# An antibody against a biotin carboxyl carrier protein

The target was the biotin carboxyl carrier subunit of acetyl-CoA carboxylase from Gammaproteobacteria, the part of the enzyme that shuttles biotin between active sites.

Target sequence: HRTHHVASHQADASSGTVKAPMDGAIVEVRVQAGEHVSKGQLLLVLEAMKMEQPLTAGIDGIIKHVRVMAGDQVRNRQVLLEIE

The starting binder was an antibody Fv, with heavy-chain (HC) and light-chain (LC) variable domains: VH: DVQLQESGPSLVKPSQTLSLTCSVTGDSIRNNLWSWIRKFPGNRLEYMGFVNSAGRTGYNPSLKSRISITRDTSKNQYYLDLNSVTTEDTATYYCANNGLAYWGQGTLVTVSA VL: DIVLTQSPATLSVTPGNSVSLSCRASQSIDDFLHWYQQKSHESPRLLIKYADQLASGIPSRFSGSGSGTDFTLSINSVETEDFGMYFCQQSYDSPLTFGGGTKLEIK

Modelled complex:
């Protein structure tokens, strides 16, 4: 039994990069550059397959770059915003 | 589609509080961040501040502690209060969504004795 | 605050000709620069987002370019409906700020 795990990080999650988990449309963006956010805080909502998908912060930090607006079409893995 | 409409007085006396309402249709205001912007005579635009989906606010430091932005999610409205106004606060006031893609029509507020 | 300086303050053009409007930021803002048009008695209309992306419903004669500190809005073959004020706006950091505007008027 080993306690060491191979670190399986998405570098984006550890760096605060939030990516689209699938193709879809941005329904709303709830944050603005310079805003403090907490891990688990709702940042934006993506509509895919007629279902709304909430996207939450993976880390505490400050919103740096918001790359999408409501109404935008996005592709799987597209960078949506950045937290530092 | 989201639509925004400002309402409130067109004339406010110096030292009073300027109070405006933004009525939003086509989306629930609890789901997004909502902004106030003003345009002075001479075409200078100033971002005033926001209220976000958690009900927290962020204000332009230029307004110091004179500004308050609040919301009423049951009425789907959010509000601007600007205290202790002077003639320098005469401007057209706009509400807008996050990203400033959709703006209301604007309401001129004149501050005059 | 990030200062956006627009030039020229006024630009006179004959319809059919092309123009370029400048916006310069006081620090690098990458591509977080947006352009708005405002005609008399109207609210601002988003034209270009993120330096070079045409907003929905905007004619293709409008285009944007630049990154970092220097940005340009180009209008190819100006039409009479294009006269009015043009503003740049940054979303890189709070507070959000606008440029002082360029008035596009008929020559």
């Amino acid at each position: 039994h080993r306690t060491h795990h191979v670190a399986s990080h998405q570098a984006d999650a550890s760096s605060g990069t939030v990516k689209a988990p699938m193709d879809g449309a941005i329904v709303e963006v709830r944050v603005q550059a310079g805003e403090h956010v907490s891990k688990g805080q709702l940042l934006l909502v993506l509509e895919a397959m007629k279902m709304e998908q909430p996207l939450t912060a993976g880390i505490d930090g400050i919103i740096k770059h918001v790359r999408v607006m409501a109404g935008d079409q996005v592709r799987n893995r597209q960078v949506l915003l950045e937290i530092e | 589609d989201v639509q925004l409409q400002e309402s409130g007085p067109s004339l406010v006396k110096p030292s009073q509080t300027l109070s405006l309402t933004c009525s939003v249709t086509g989306d629930s205001i609890r789901n997004n961040l909502w902004s106030w912007i003003r345009k002075f005579p001479g075409n200078r635009l100033e971002y005033m501040g926001f209220v976000n989906s958690a009900g927290r606010t962020g204000y332009n430091p230029s307004l110091k502690s004179r500004i308050s932005i609040t919301r009423d999610t049951s009425k789907n409205q959010y509000y601007l209060d600007l205290n202790s106004v002077t003639t320098e606060d005469t401007a057209t006031y706009y509400c807008a969504n996050n990203g400033l893609a959709y703006w209301g029509q604007g309401t001129l507020v004149t501050v005059s004795a | 605050d990030i200062v956006l300086t627009q030039s020229p303050a006024t630009l006179s053009v004959t319809p059919g000709n092309s123009v370029s409007l400048s916006c310069r930021a006081s620090q690098s803002i990458d591509d977080f620069l947006h352009w708005y048009q405002q005609k008399s008695h109207e609210s601002p209309r988003l034209l270009i987002k993120y330096a070079d992306q045409l907003a929905s419903g905007i004619p293709s004669r409008f285009s944007g370019s630049g990154s970092g500190t220097d940005f340009t809005l180009s209008i190819n073959s100006v039409e009479t409906e294009d006269f009015g004020m043009y503003f740049c706006q940054q979303s890189y950091d709070s507070p959000l700020t606008f440029g002082g505007g360029t008035k596009l008027e008929i020559k």

The site consisted mainly of two stretches of strand and loop on the target, Glu28 to His36 and Lys64 to Asp72. Residues are numbered sequentially along each chain, not by an antibody scheme. All structures and binding changes here are a computational model's predictions, not observations. Each step was compared with the working design, the best up to that point.

## The light-chain loops and their neighbors

Step 1 put aspartate in place of HC Asn52 and arginine in place of LC Tyr50. Predicted binding went down. Asn52, in CDR-H2, had hydrogen-bonded to target Glu35. Tyr50, in CDR-L2, had bonded to the backbone of target Val66 and rested against Val66, Arg67 and Met69. The variant could not be placed reliably, but each new residue may have met a like charge, at target Glu35 and Arg67 respectively.

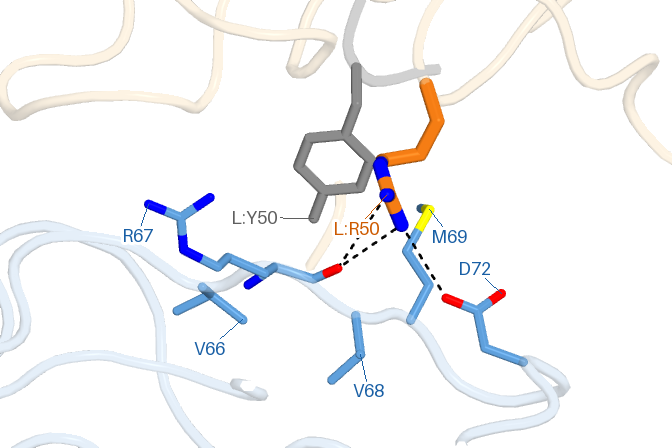
Arginine in place of LC Tyr50 near target Val66 to Met69 and Asp72, with the old side chain gray, the new one orange and target residues blue. Each close-up shows one of several predicted models, with close polar atoms joined by dashes; the text follows the consensus of the predictions, so the two can differ.

Step 2, with leucine in place of LC Asp31 and lysine in place of LC Ser94, had a predicted affinity similar to the working design's. Position 31 made no lasting contact either way. In CDR-L3, Ser94 had grazed target Ala33 and Gly34, and lysine lay against Gly34 without apparent benefit. Neither change was kept.

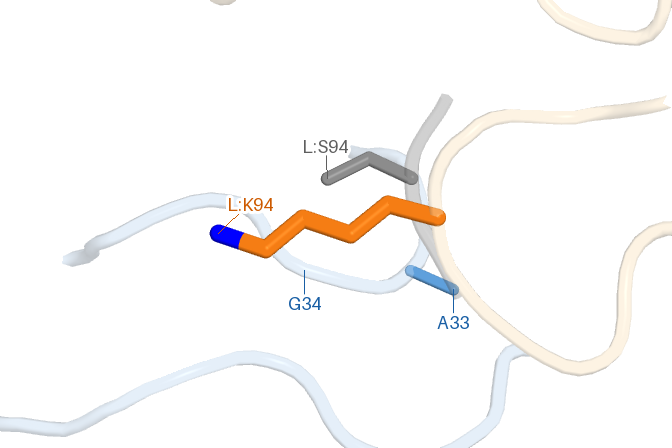
Lysine in place of LC Ser94, with target Ala33 and Gly34.

In step 3, tyrosine in place of LC His34 and arginine in place of LC Tyr50 decreased the computed affinity. Both original rings had touched target Met69, whose flexible, nonpolar side chain suits flat neighbors. Disturbing that arrangement may have been costly, though the variant's position was too uncertain to tell.

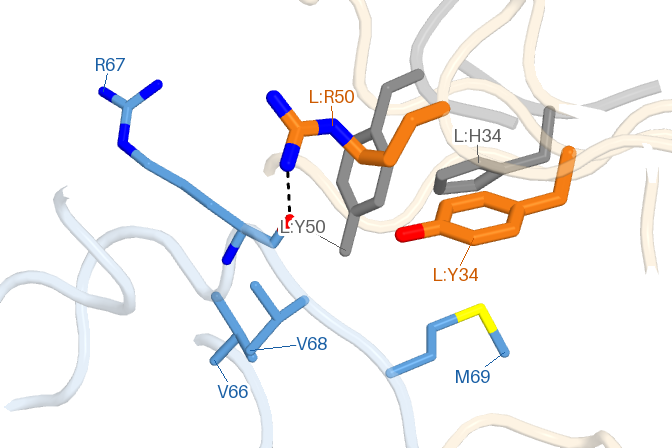
Tyrosine in place of LC His34 and arginine in place of LC Tyr50, with target Val66 to Met69.

With glutamate in place of HC Asp27, tryptophan in place of LC Phe32 and lysine in place of LC Tyr50, the step 4 binder was predicted to hold the target less firmly. Asp27, in CDR-H1, had sat near target Glu28, and glutamate preserved that like charge. Phe32, in CDR-L1, had leaned on target His65 and Arg67. Added bulk there, or the loss of the Tyr50 ring, could have hurt, but no dependable structure emerged.

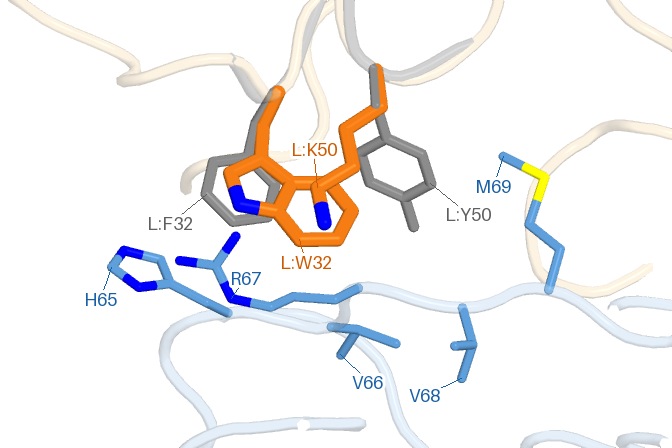
Tryptophan in place of LC Phe32 and lysine in place of LC Tyr50, laid onto the earlier design's pose with target His65 to Met69.

Step 5 brought glutamate in place of LC Asp30 and leucine in place of LC Phe32, and predicted binding rose sharply. Asp30 had made no lasting contact, whereas the longer glutamate formed a salt bridge with target Arg67. Leucine kept the ring's contacts with target His65 and Arg67, although LC Tyr50 lost its bond to the target Val66 backbone. The bridge was a plausible contributor, but neither change was tested alone. Both entered the working design.

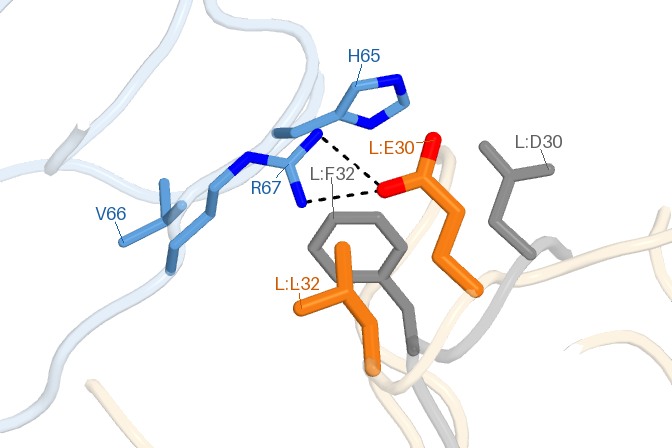
Glutamate in place of LC Asp30 and leucine in place of LC Phe32, with target His65, Val66 and Arg67.

Step 6, with histidine in place of HC Asn52 and tryptophan in place of LC Lys49, had much lower predicted affinity. Lys49, a framework residue, had lain along target Met69 and paired its charge with target Asp72. Tryptophan could not form that salt bridge, and histidine may have disturbed the Asn52 bond to target Glu35. With no trustworthy placement of the variant, both explanations remained conjecture.

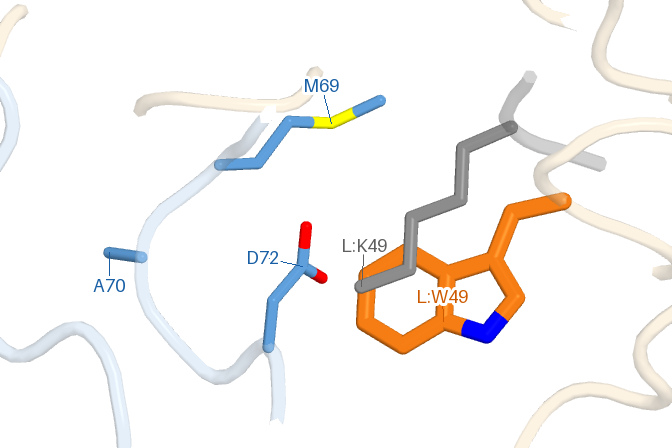
Tryptophan in place of LC Lys49, with target Met69, Ala70 and Asp72.

## The heavy chain along target Glu28 to Ala33

In step 7, glutamine in place of HC Asn98, serine in place of HC Gly99 and tyrosine in place of LC Leu96 increased the modelled affinity. In CDR-H3, Asn98 had hydrogen-bonded to the backbone of target Val29 and Val31. Glutamine kept the Val31 bond, rested against Val29 and used its own backbone to bond with target Gln32. Serine touched target Met69, which glycine had only brushed.

Tyr96, in CDR-L3, retained leucine's contact with target Gln32 and added a hydrogen bond to the target Ala33 backbone. LC Tyr50 also regained its Val66 bond. Exposed backbone offers good partners for amides and hydroxyls, which may explain the gain. All three changes were carried forward.

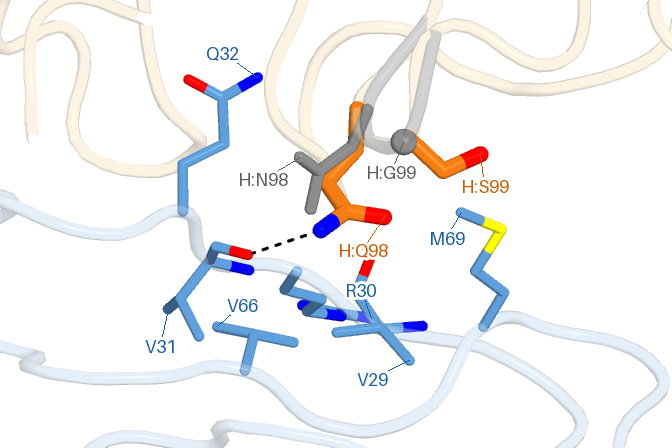
Glutamine in place of HC Asn98 and serine in place of HC Gly99, with target Val29 to Gln32, Val66 and Met69.

With arginine in place of HC Asn32 and leucine in place of LC Tyr96, the step 8 binder was expected to hold on far less firmly. Asn32, in CDR-H1, had bonded to the target Val29 backbone and touched target Arg30. Arginine traded these contacts for a salt bridge with target Glu28, while leucine gave up the bond to target Ala33. The new charge pair apparently did not repay those losses.

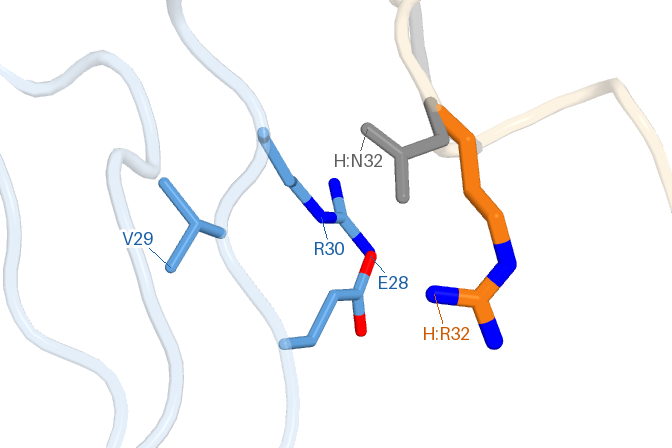
Arginine in place of HC Asn32, with target Glu28, Val29 and Arg30.

Step 9 placed tyrosine at HC Asn31 and serine at HC Phe50, and predicted binding fell steeply. Asn31's backbone bond to target Arg30 gave way to tyrosine lying against target Glu28. Phe50, in CDR-H2, had touched target Glu35, whereas serine bonded to target Gln32. HC Asn32 and Leu33 gained contacts at target Glu28 and Val29, but HC Gln98 lost its bonds to target Val31 and Gln32. The heavy chain seemed to have shifted into a poorer fit.

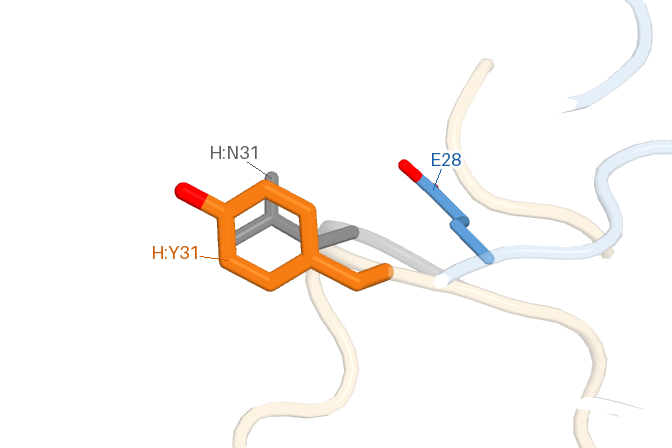
Tyrosine in place of HC Asn31 beside target Glu28, with the old binder laid onto the new pose.

## Between target Gln32 and Met69

Step 10, with methionine in place of HC Leu100 and arginine in place of LC Tyr50, had lower computed affinity. Neither residue at position 100, in CDR-H3, engaged the target steadily. Tyr50 had by then bonded to the backbone of target Val66 and Val68 and covered Arg67 to Met69. Arginine kept only the Met69 contact and added a salt bridge with target Asp72. Despite new contacts elsewhere, a charge again seemed a poor trade for backbone bonds.

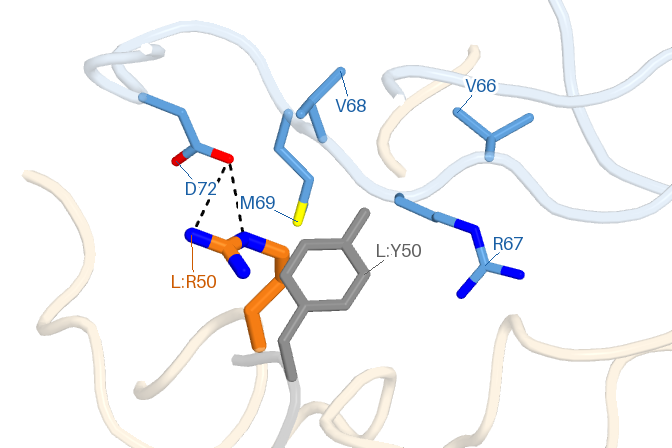
Arginine in place of LC Tyr50, with target Val66 to Met69 and Asp72.

In step 11, leucine in place of HC Gln98 and isoleucine in place of LC Tyr50 greatly decreased the predicted affinity. Leucine lost glutamine's hold on target Val29, Val31 and Gln32 and only skimmed target Met69. Isoleucine touched just target Val68. Neither side chain can hydrogen-bond, which probably mattered against exposed backbone.

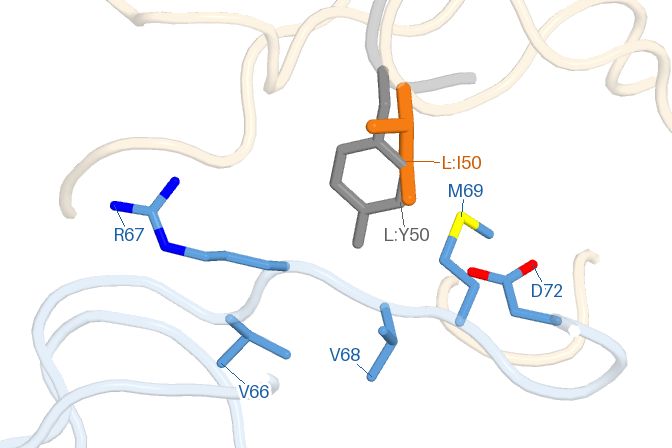
Isoleucine in place of LC Tyr50, with target Val66 to Met69 and Asp72.

With serine in place of HC Asn52 and arginine in place of HC Gln98, the step 12 binder had a much weaker modelled grip. Serine still bonded to target Glu35 but lacked asparagine's close fit against it. Arginine still touched target Val29, but bonded to the backbone of target Val68 rather than Val31. LC Tyr50 and Tyr96 lost their bonds to target Val66 and Ala33, suggesting that the disturbance spread across the interface.

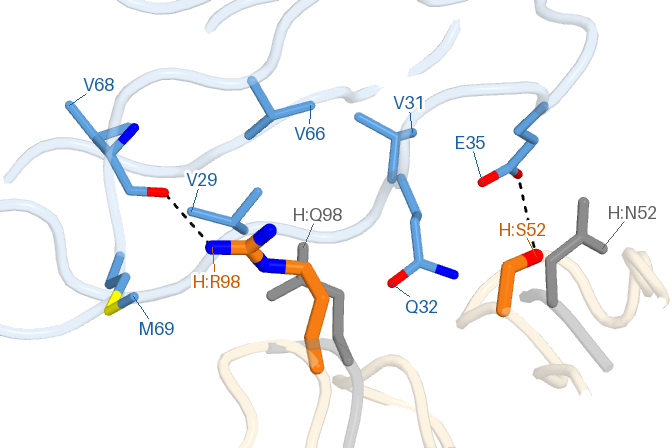
Serine in place of HC Asn52 and arginine in place of HC Gln98, with target Val29, Val31, Gln32, Glu35, Val68 and Met69.

Step 13 put glutamate in place of HC Ser35 and phenylalanine in place of HC Leu100. Predicted binding dropped heavily. Ser35, in CDR-H1, had hydrogen-bonded to target Gln32, while Leu100 had no regular target partner. The larger side chains may have crowded the space around Gln32, but the variant's placement was too doubtful to confirm this.

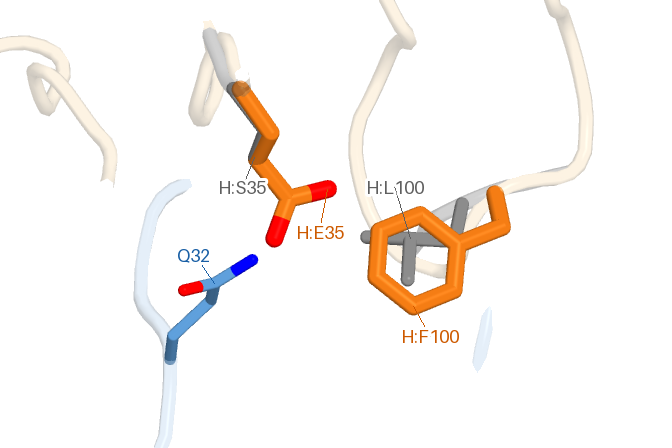
Glutamate in place of HC Ser35 and phenylalanine in place of HC Leu100, laid onto the earlier design's pose with target Gln32.

## The rim and center of the site

Step 14, with leucine in place of HC Ala54 and methionine in place of LC Ala55, had higher predicted affinity. Neither alanine had made lasting contact. Leucine, in CDR-H2, reached target Gln41, while methionine, in CDR-L2, stayed clear of the target. HC Leu33 also gained contact with target Arg30, and LC Leu46 with target Met69. The broader fit may have helped, and an indirect role for methionine could not be excluded. Both changes joined the working design.

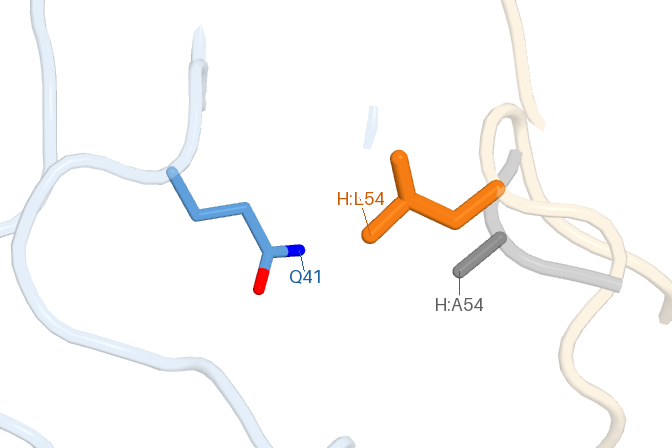
Leucine in place of HC Ala54, with target Gln41.

In step 15, asparagine in place of HC Gln98 and aspartate in place of LC Glu30 decreased the expected affinity. Asparagine bonded to target Gln32 and the backbone of Val29 and Val31, and aspartate kept the salt bridge with target Arg67. However, the snug contact with Val29 was gone, as were the LC Tyr96 bond to target Ala33 and the LC Leu46 contact with target Met69. The shorter side chains may have found their partners at the expense of the surrounding fit.

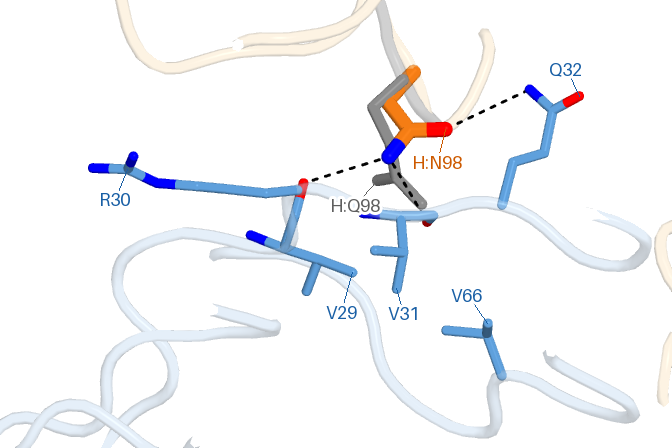
Asparagine in place of HC Gln98, with target Val29 to Gln32 and Val66.

## What this target wants from a binder

The best design came from step 14. It carried HC Leu54, Gln98 and Ser99 with LC Glu30, Leu32, Met55 and Tyr96, and was predicted to bind far better than the start, through a confidently modelled interface.

Its sequence: VH: DVQLQESGPSLVKPSQTLSLTCSVTGDSIRNNLWSWIRKFPGNRLEYMGFVNSLGRTGYNPSLKSRISITRDTSKNQYYLDLNSVTTEDTATYYCANQSLAYWGQGTLVTVSA VL: DIVLTQSPATLSVTPGNSVSLSCRASQSIEDLLHWYQQKSHESPRLLIKYADQLMSGIPSRFSGSGSGTDFTLSINSVETEDFGMYFCQQSYDSPYTFGGGTKLEIK

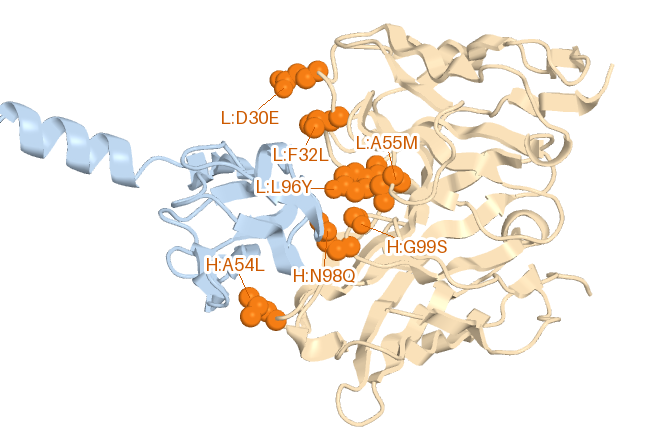
The whole final complex, with the target pale blue, the binder pale orange and side chains that differ from the start as orange spheres.

The predictions favored uncharged polar side chains that reach the target's backbone: glutamine at HC 98 for Val31, tyrosine at LC 96 for Ala33, and tyrosine at LC 50 for Val66 and Val68. Target Gln32 was met by hydrogen bonds from HC Ser35 and Tyr47, and target Glu35 by HC Asn52 with Phe50 alongside. Target Met69 was surrounded by HC Ser99 and LC His34, Leu46, Lys49 and Tyr50.

The favored charges were glutamate at LC 30 for target Arg67 and lysine at LC 49 for target Asp72. Leucine suited LC 32 beside target His65 and HC 54 beside target Gln41.

Since changes always came in groups, these individual preferences are inferences. Taken together, the predictions argued against replacing LC Tyr50 or HC Asn52, adding bulk near target Gln32, and giving up backbone hydrogen bonds for a new salt bridge.